Side-chain substitutions in a minibinder against a Glutamicibacter response regulator

The target was a response regulator from Glutamicibacter, or possibly one domain of it: MNIDSPVTVLLVDDDSLIRAGLGAILGSDQCICIVGEAENGHRAIELSQRLDPAVILMDIRMPQLDGLSAMESILDQKPDAKVMILTTFGDESYIDRALSGGAAGFMLKSSGPDELISAVLAVAEGAAALSPRIAQRVIERCGISIPLGNPTRKRWSGS

The starting minibinder had the sequence: PYRMSREKPEELWLYIFQYSYYTEEIKESGDPEEKERMRRMREEAKREIEEMLREYREKQRRAQ

A model of the two together, with the target as the first chain:
């Protein structure tokens, strides 16, 4: 991806102080441009369609329409949308629903600002972004039966 | 002399997390005294965020 084109972000959180703080942190990076803000899930769906942002940074707990419901509606209309969940607590049911629903990332607010910025940039380029504790849960879910293919050079050794 | 801009995002992030954390914990608490303590801690984090945002907005205005 060319760094001359900043990653456009739609920032979604019902708390105006948190939105302002996150906006200041993300906007201080030259590679990121906040193109819109939403205070609830309904507004997030509306703005995602109008702005077509590269990344939607979405809180879960919001009044009227929560972030997971909003993500599901956004992805139903545009399956290649990139929705990153950013939340205070990661209940297992939230993690399961977000990942099954196609979230591009799941981050905890207990992470650091550099980790958030890196995650936004990585998701915009098509990678997944997971806080370490969330990644550990994903690995545990997949550890029962993951079909692993090797590249053409080397077989995976399960020895 | 050059210790400014790199540590500001870390400090702002810390208070955002504290503010978010107490916002959610107050909803889950059933103890009025614990709620009041958490409200005071949340208010402190809020003041810190507001001060840092004021500084940020001033710098943006000057950079126009």
């Amino acid at each position: 991806m060319n760094i001359d084109s900043p990653v456009t972000v739609l920032l979604v959180d019902d708390d105006s102080l948190i939105r302002a703080g996150l906006g200041a942190i993300l906007g201080s990076d030259q590679c990121i441009c906040i193109v819109g803000e939403a205070e609830n899930g309904h507004r997030a769906i509306e703005l995602s369609q109008r702005l077509d942002p590269a990344v939607i940074l979405m809180d879960i707990r919001m009044p009227q329409l929560d972030g997971l419901s909003a993500m599901e509606s956004i992805l139903d209309q545009k399956p290649d949308a990139k929705v990153m969940i950013l939340t205070t607590f990661g209940d297992e049911s939230y993690i399961d629903r977000a990942l099954s629903g196609g979230a591009a990332g799941f981050m905890l607010k207990s992470s650091g600002p550099d980790e958030l910025i890196s995650a936004v940039l990585a998701v915009a380029e098509g990678a997944a972004a997971l806080s370490p504790r969330i990644a550990q849960r994903v690995i545990e879910r997949c550890g029962i039966s993951i079909p692993l293919g090797n590249p053409t050079r080397k077989r995976w050794s399960g020895s | 002399p050059y210790r400014m801009s790199r540590e500001k995002p870390e400090e702002l992030w810390l208070y955002i997390f504290q503010y978010s954390y107490y916002t959610e914990e107050i909803k889950e608490s059933g103890d009025p005294e614990e709620k009041e303590r958490m409200r005071r801690m949340r208010e402190e984090a809020k003041r810190e965020i507001e001060e840092m945002l004021r500084e940020y907005r001033e710098k943006q205005r000057r950079a126009q």

Every structure and outcome described here reflects a computed view of the interface, and none was measured in a laboratory.

The Ile16→Ala variant of the binder was predicted to engage the target far less strongly than its parent, the starting design. Ile16, in the first helix, had rested against target Gly21 and Leu22, whereas alanine only grazed target Ile18. Binder Ser20 also lost contact with target Thr88. A methyl group was probably too small to cover this nonpolar patch, and the parent was retained.

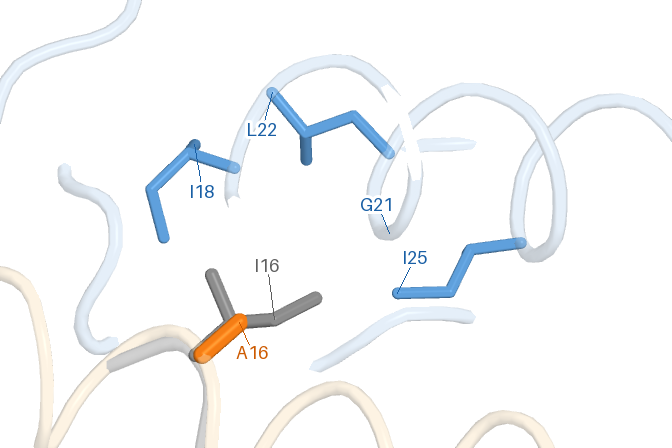
Ile16→Ala near target Ile18, Gly21, Leu22 and Ile25, with the old side chain gray, the new one orange and target residues blue. Only one of the repeated predictions is pictured each time, with dashes for its possible hydrogen bonds; the text counts only contacts that most of the models share.

The predicted outcome of Leu12→Met/Ile16→Val/Phe17→Ile was a large loss of binding. Along the first helix, Met12 kept target Gly21 and Ile25 and added Ala24, Val16 exchanged target Gly21 and Leu22 for Ile18, and Ile17 stayed against target Lys109 and Ser110. Binder Ser20, Glu25 and Leu53 all gave up contacts. The helix may have seated differently, but no one substitution could be blamed, and none was kept.

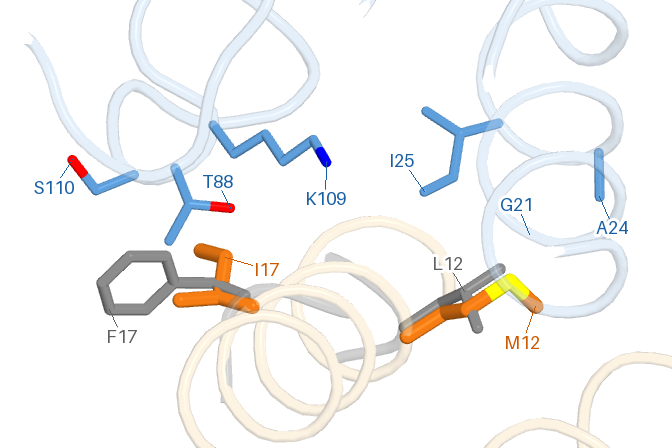
Leu12→Met and Phe17→Ile with target Gly21, Ala24, Ile25, Lys109 and Ser110.

In the modelled complex, Ile16→Phe was an affinity-reducing change and was discarded. The ring reached target Ile18, Leu22 and Lys109 but left Gly21, which also lost its contact with binder Leu53. Since alanine had fared poorly as well, the site appeared to prefer an aliphatic side chain of intermediate size.

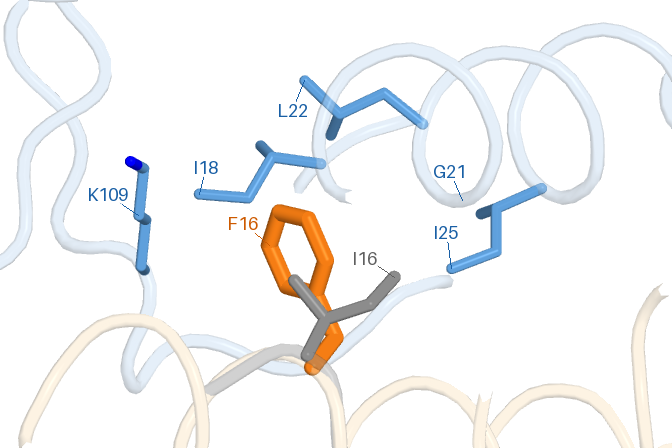
Ile16→Phe among target Ile18, Gly21, Leu22 and Lys109.

The Ser20→Tyr/Glu24→Gln/Tyr56→Phe variant was expected to bind far worse and was dropped. In the parent, Ser20 touched target Thr88, Glu24 formed a salt bridge with target Arg61, and Tyr56, in the second helix, lay on target Ala24. The variant could not be placed reliably on the target, so its contacts were unknown. Crowding by the new tyrosine and removal of the negative charge were both plausible causes.

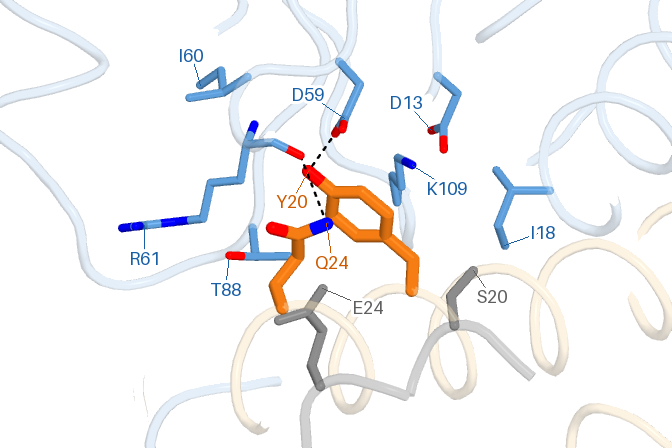
Ser20→Tyr and Glu24→Gln with target Asp59, Arg61, Thr88 and Lys109.

The Glu50→Lys/Leu53→Ile/Tyr56→Trp variant engaged the target less strongly than the parent in the prediction and was set aside. On the second helix, Lys50 settled against target Leu17, which glutamate had only brushed. Ile53 kept target Ala20 and Gly21, and Trp56 extended from target Ala24 to Ser28. These contacts did not explain the decline.

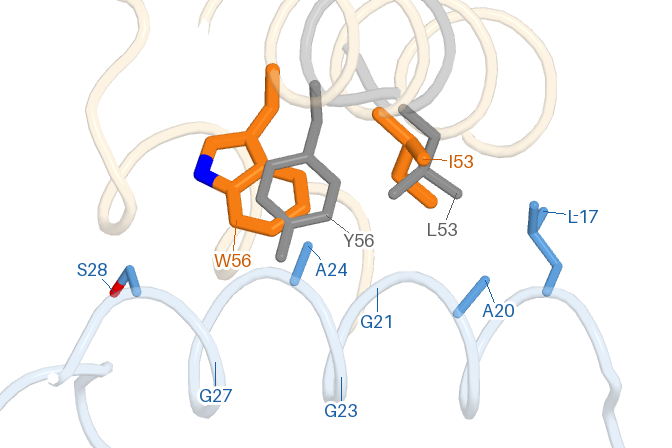
Leu53→Ile and Tyr56→Trp beside target Ala20, Gly21, Ala24 and Ser28.

The computed result of Phe17→Met/Tyr19→Phe/Glu50→Ala was a large loss of binding, so the parent stood. Met17 kept target Ser110 but not Lys109. Phe19, lacking a hydroxyl, lost the hydrogen bond to target Asp15 and also left target Leu17, which Ala50 scarcely reached. New interactions elsewhere, including a salt bridge from binder Arg6 to target Asp114, evidently did not compensate, although the cost of each substitution could not be separated.

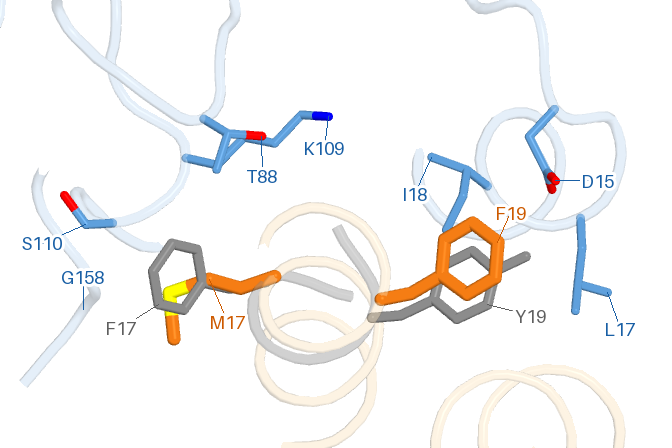
Tyr19→Phe and Phe17→Met with target Asp15, Leu17, Ile18, Lys109 and Ser110.

For the bound minibinder, Phe17→Tyr was predicted to be an affinity-neutral change and was not adopted. Either ring lay against target Lys109 and Ser110, and the hydroxyl gained no hydrogen bond to the target. Binder Ser20 again lost target Thr88, which suggested that this contact alone had not caused the earlier declines.

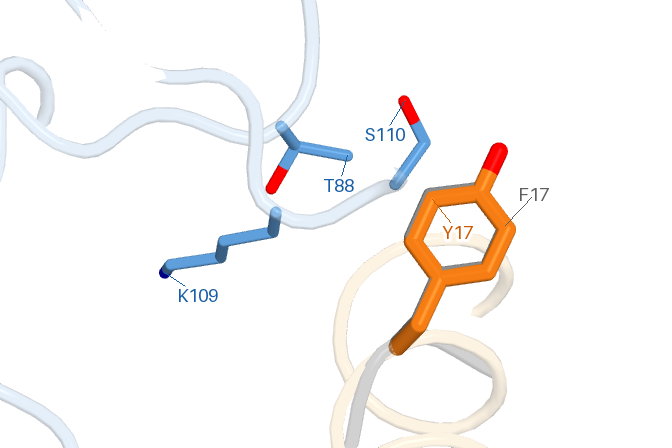
Phe17→Tyr beside target Thr88, Lys109 and Ser110.

The Ile16→Thr/Phe17→Glu/Glu24→Lys variant bound far worse, according to the prediction, and was rejected. Thr16 touched target Ile18 and Leu22 but left Gly21, while Glu17 remained on target Lys109 and Ser110. Lys24 traded the salt bridge with target Arg61 for bridges to target Asp14 and Asp59 and a hydrogen bond to the Arg61 backbone. A polar group at position 16 or the charge reversal at 24 may have been costly; new ion pairs were no guarantee of improvement.

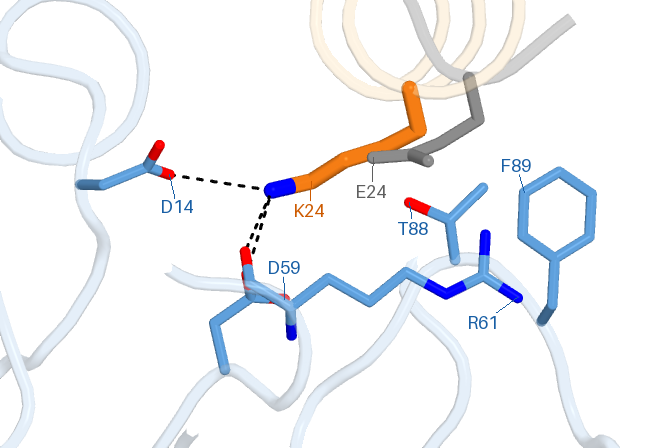
Glu24→Lys among target Asp14, Asp59, Arg61 and Phe89.

The Tyr21→Phe variant was modelled as engaging the target about as strongly as the parent, which was kept. Both side chains leaned from the first helix onto target Phe89, and only the contact of binder Ser20 with target Thr88 disappeared. The hydroxyl therefore seemed dispensable.

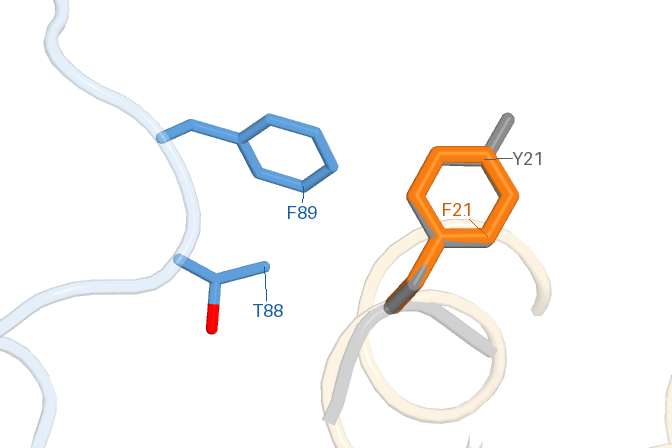
Tyr21→Phe beside target Thr88 and Phe89.

The outcome of Glu10→Arg was a predicted gain in binding. Glu10, early in the first helix, had touched target Pro113 while holding its negative charge close to target Asp114. Arginine preserved the proline contact and formed a salt bridge with the aspartate. Because this substitution was made alone, the gain belonged to it, most likely through the replacement of repulsion by attraction. This variant became the parent.

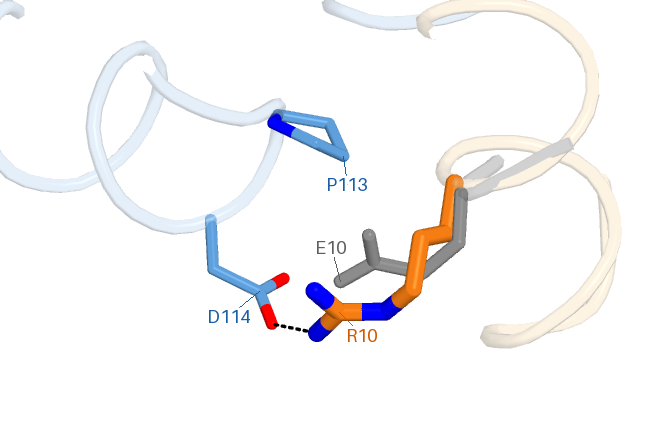
Glu10→Arg beside target Pro113 and Asp114.

In the computed complex, Arg6→Leu/Tyr19→Phe/Glu50→Lys reduced affinity relative to the new parent and was not carried forward. Leu6 found target Ile25, where arginine had lacked a stable partner, and Lys50 met target Leu17. Binder Arg3 left target Ser28 and hydrogen-bonded to the target backbone at Asp29 and Ile32. Phe19, however, lost target Asp15 and Leu17 and kept only Ile18, a possible cause that this combination did not isolate.

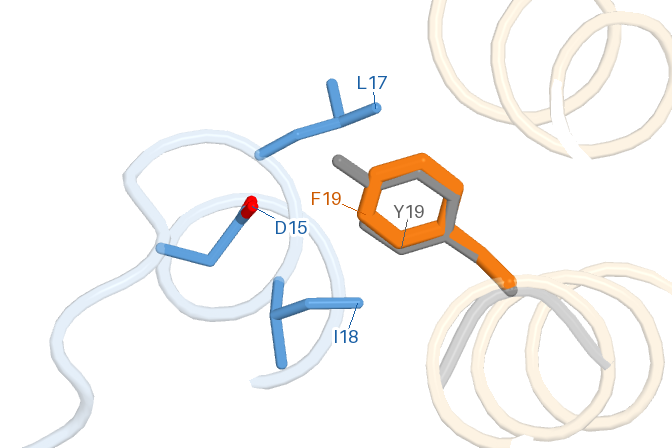
Tyr19→Phe with target Asp15, Leu17 and Ile18.

The Tyr21→Leu variant was expected to bind about equally well, leaving the parent unchanged. Leucine maintained the contact with target Phe89, although binder Glu25 lost its own contact with that ring. Position 21 apparently could supply its nonpolar surface without being aromatic.

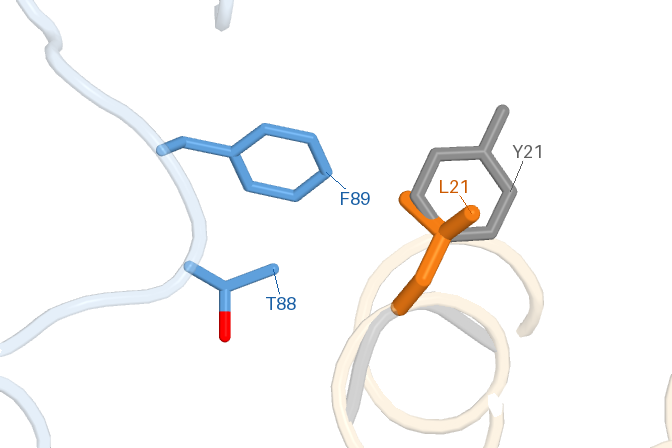
Tyr21→Leu beside target Thr88 and Phe89.

The Tyr19→Met variant was predicted to engage the target about as strongly as the parent and was not taken up. Methionine gave up the hydrogen bond to target Asp15 but still covered Leu17 and Ile18, and binder Ile16 gained target Ile18 and Leu22. The hydrogen bond thus appeared replaceable. Position 19 had lost target Leu17 in both phenylalanine variants, hinting that this packing mattered more, though each carried other substitutions.

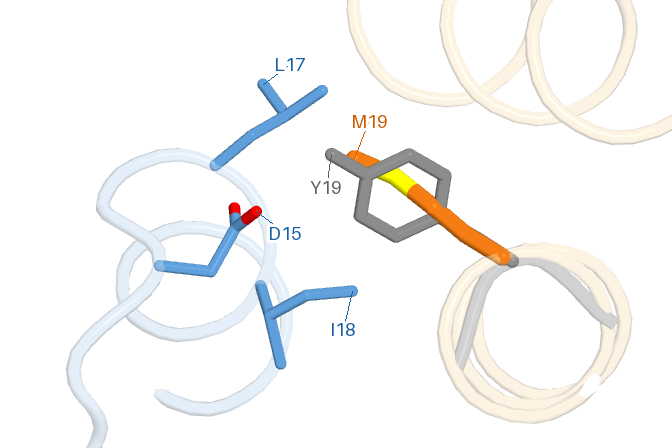
Tyr19→Met with target Asp15, Leu17 and Ile18.

The modelled outcome of Trp13→Tyr/Ile16→Val/Glu25→Met was no real change in binding, and the parent remained. Tyr13 occupied the tryptophan's site among target Leu22, Ile25, Pro113 and Leu116 and kept the hydrogen bond to the target Lys109 backbone, losing only Ser111. Val16 touched target Ile18, Gly21 and Leu22, and Met25 stayed on target Phe89. Binder Glu28 gained a salt bridge with target Arg61, while binder Arg3 lost its hold around target Ser28. The substitutions were tolerated together, perhaps with offsetting effects.

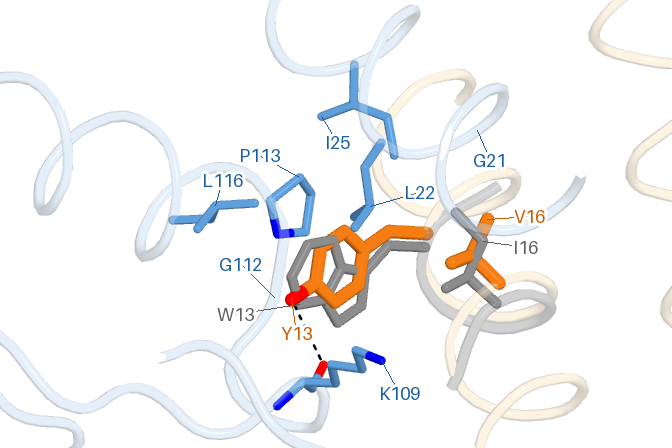
Trp13→Tyr and Ile16→Val among target Gly21, Leu22, Ile25, Lys109, Pro113 and Leu116.

For the binder in complex, Tyr19→Arg/Tyr21→Leu/Glu24→Phe was computed to be a strongly affinity-reducing change and was discarded. No dependable binding geometry emerged. Leu21 had been tolerated alone, so suspicion fell on Arg19, which put a charge where tyrosine had covered target Leu17 and Ile18, and on Phe24, which could not form a salt bridge with target Arg61.

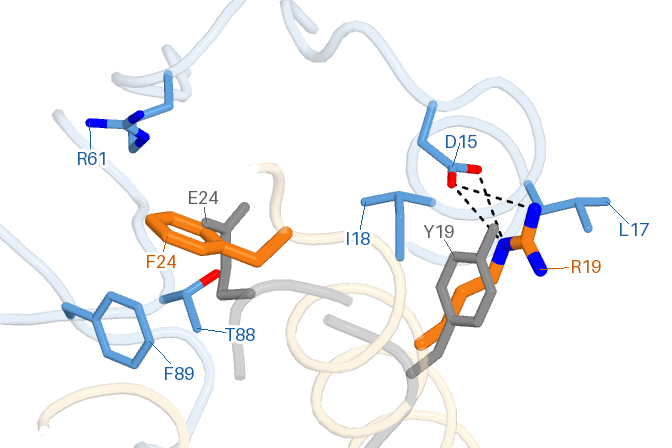
Tyr19→Arg and Glu24→Phe with target Asp15, Leu17, Ile18, Arg61 and Phe89.

The Arg6→Lys/Ser20→Gly/Leu53→Arg variant was predicted to bind far worse and was likewise dropped. Its position on the target was too uncertain to assign contacts. In the parent, Arg6 had no consistent partner, Ser20 only skimmed the target, and Leu53 lay over target Ala20 and Gly21. Glycine may have destabilized the first helix, or a long, charged arginine may have fitted poorly against those small target residues.

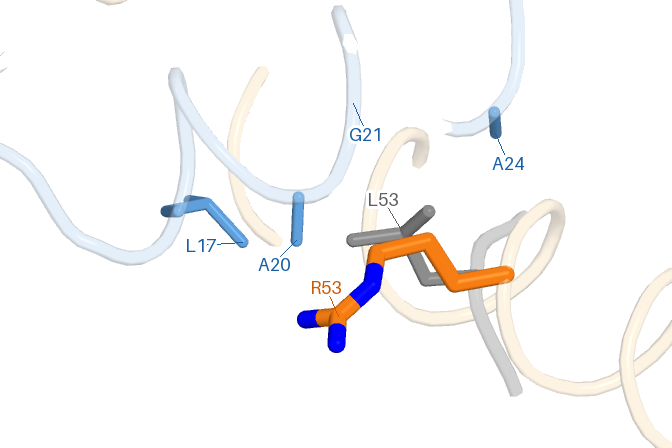
Leu53→Arg near target Leu17, Ala20, Gly21 and Ala24.

The Pro9→Ala/Phe17→Glu/Glu33→Gly variant engaged the target more strongly than the parent in the prediction and replaced it. Ala9 touched target Ile25 where proline had touched target Pro113, Glu17 kept only target Ser110, and position 33, in the second helix, made no lasting contact before or after. Binder Arg6, itself unchanged, gained salt bridges with target Asp29 and Asp114 and lay against Ile117. Removing the proline may have let the start of the helix adjust, but no variant tested that alone. The result also suggested that Glu17 had not by itself caused the earlier large loss.

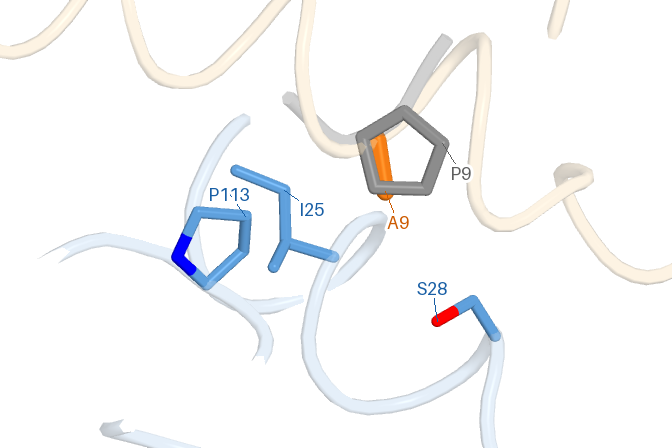
Pro9→Ala near target Ile25, Ser28 and Pro113.

The best design overall carried Pro9→Ala/Glu10→Arg/Phe17→Glu/Glu33→Gly. Its interface was modelled with confidence, and it was predicted to bind far better than the starting design. Its sequence was: PYRMSREKARELWLYIEQYSYYTEEIKESGDPGEKERMRRMREEAKREIEEMLREYREKQRRAQ

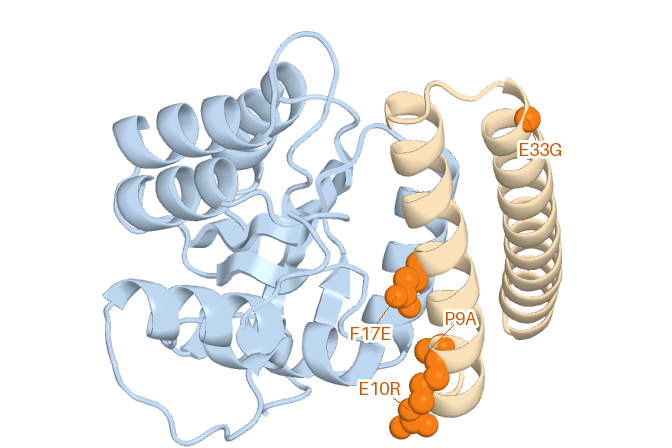
The whole final complex, with the target pale blue, the binder pale orange and side chains that differ from the start shown as orange spheres.

Taken together, the predictions favored a binder whose first helix laid nonpolar side chains along target Leu17, Ile18, Gly21, Leu22 and Ile25. At the center were binder Leu12, an aromatic residue at position 13 able to hydrogen-bond to the target Lys109 backbone, and a medium, branched aliphatic residue at 16. Position 19 accepted tyrosine or methionine, both of which covered target Leu17 and Ile18, and position 21 accepted tyrosine, phenylalanine or leucine against target Phe89. Position 17 did not require a ring. From the second helix, Leu53 and Tyr56 covered target Ala20, Gly21 and Ala24.

Around this core, the predictions favored complementary charges: binder Arg10 and Arg6 facing target Asp114 and Asp29, and binder Glu24 and Glu28 facing target Arg61. The clearest things to avoid were an acidic residue at position 10 and a very small or bulky aromatic one at 16. Less certainly, since they were tested only in combinations, the predictions also disfavored phenylalanine or arginine at 19 and replacement of binder Ser20, Glu24, Glu50, Leu53 or Tyr56.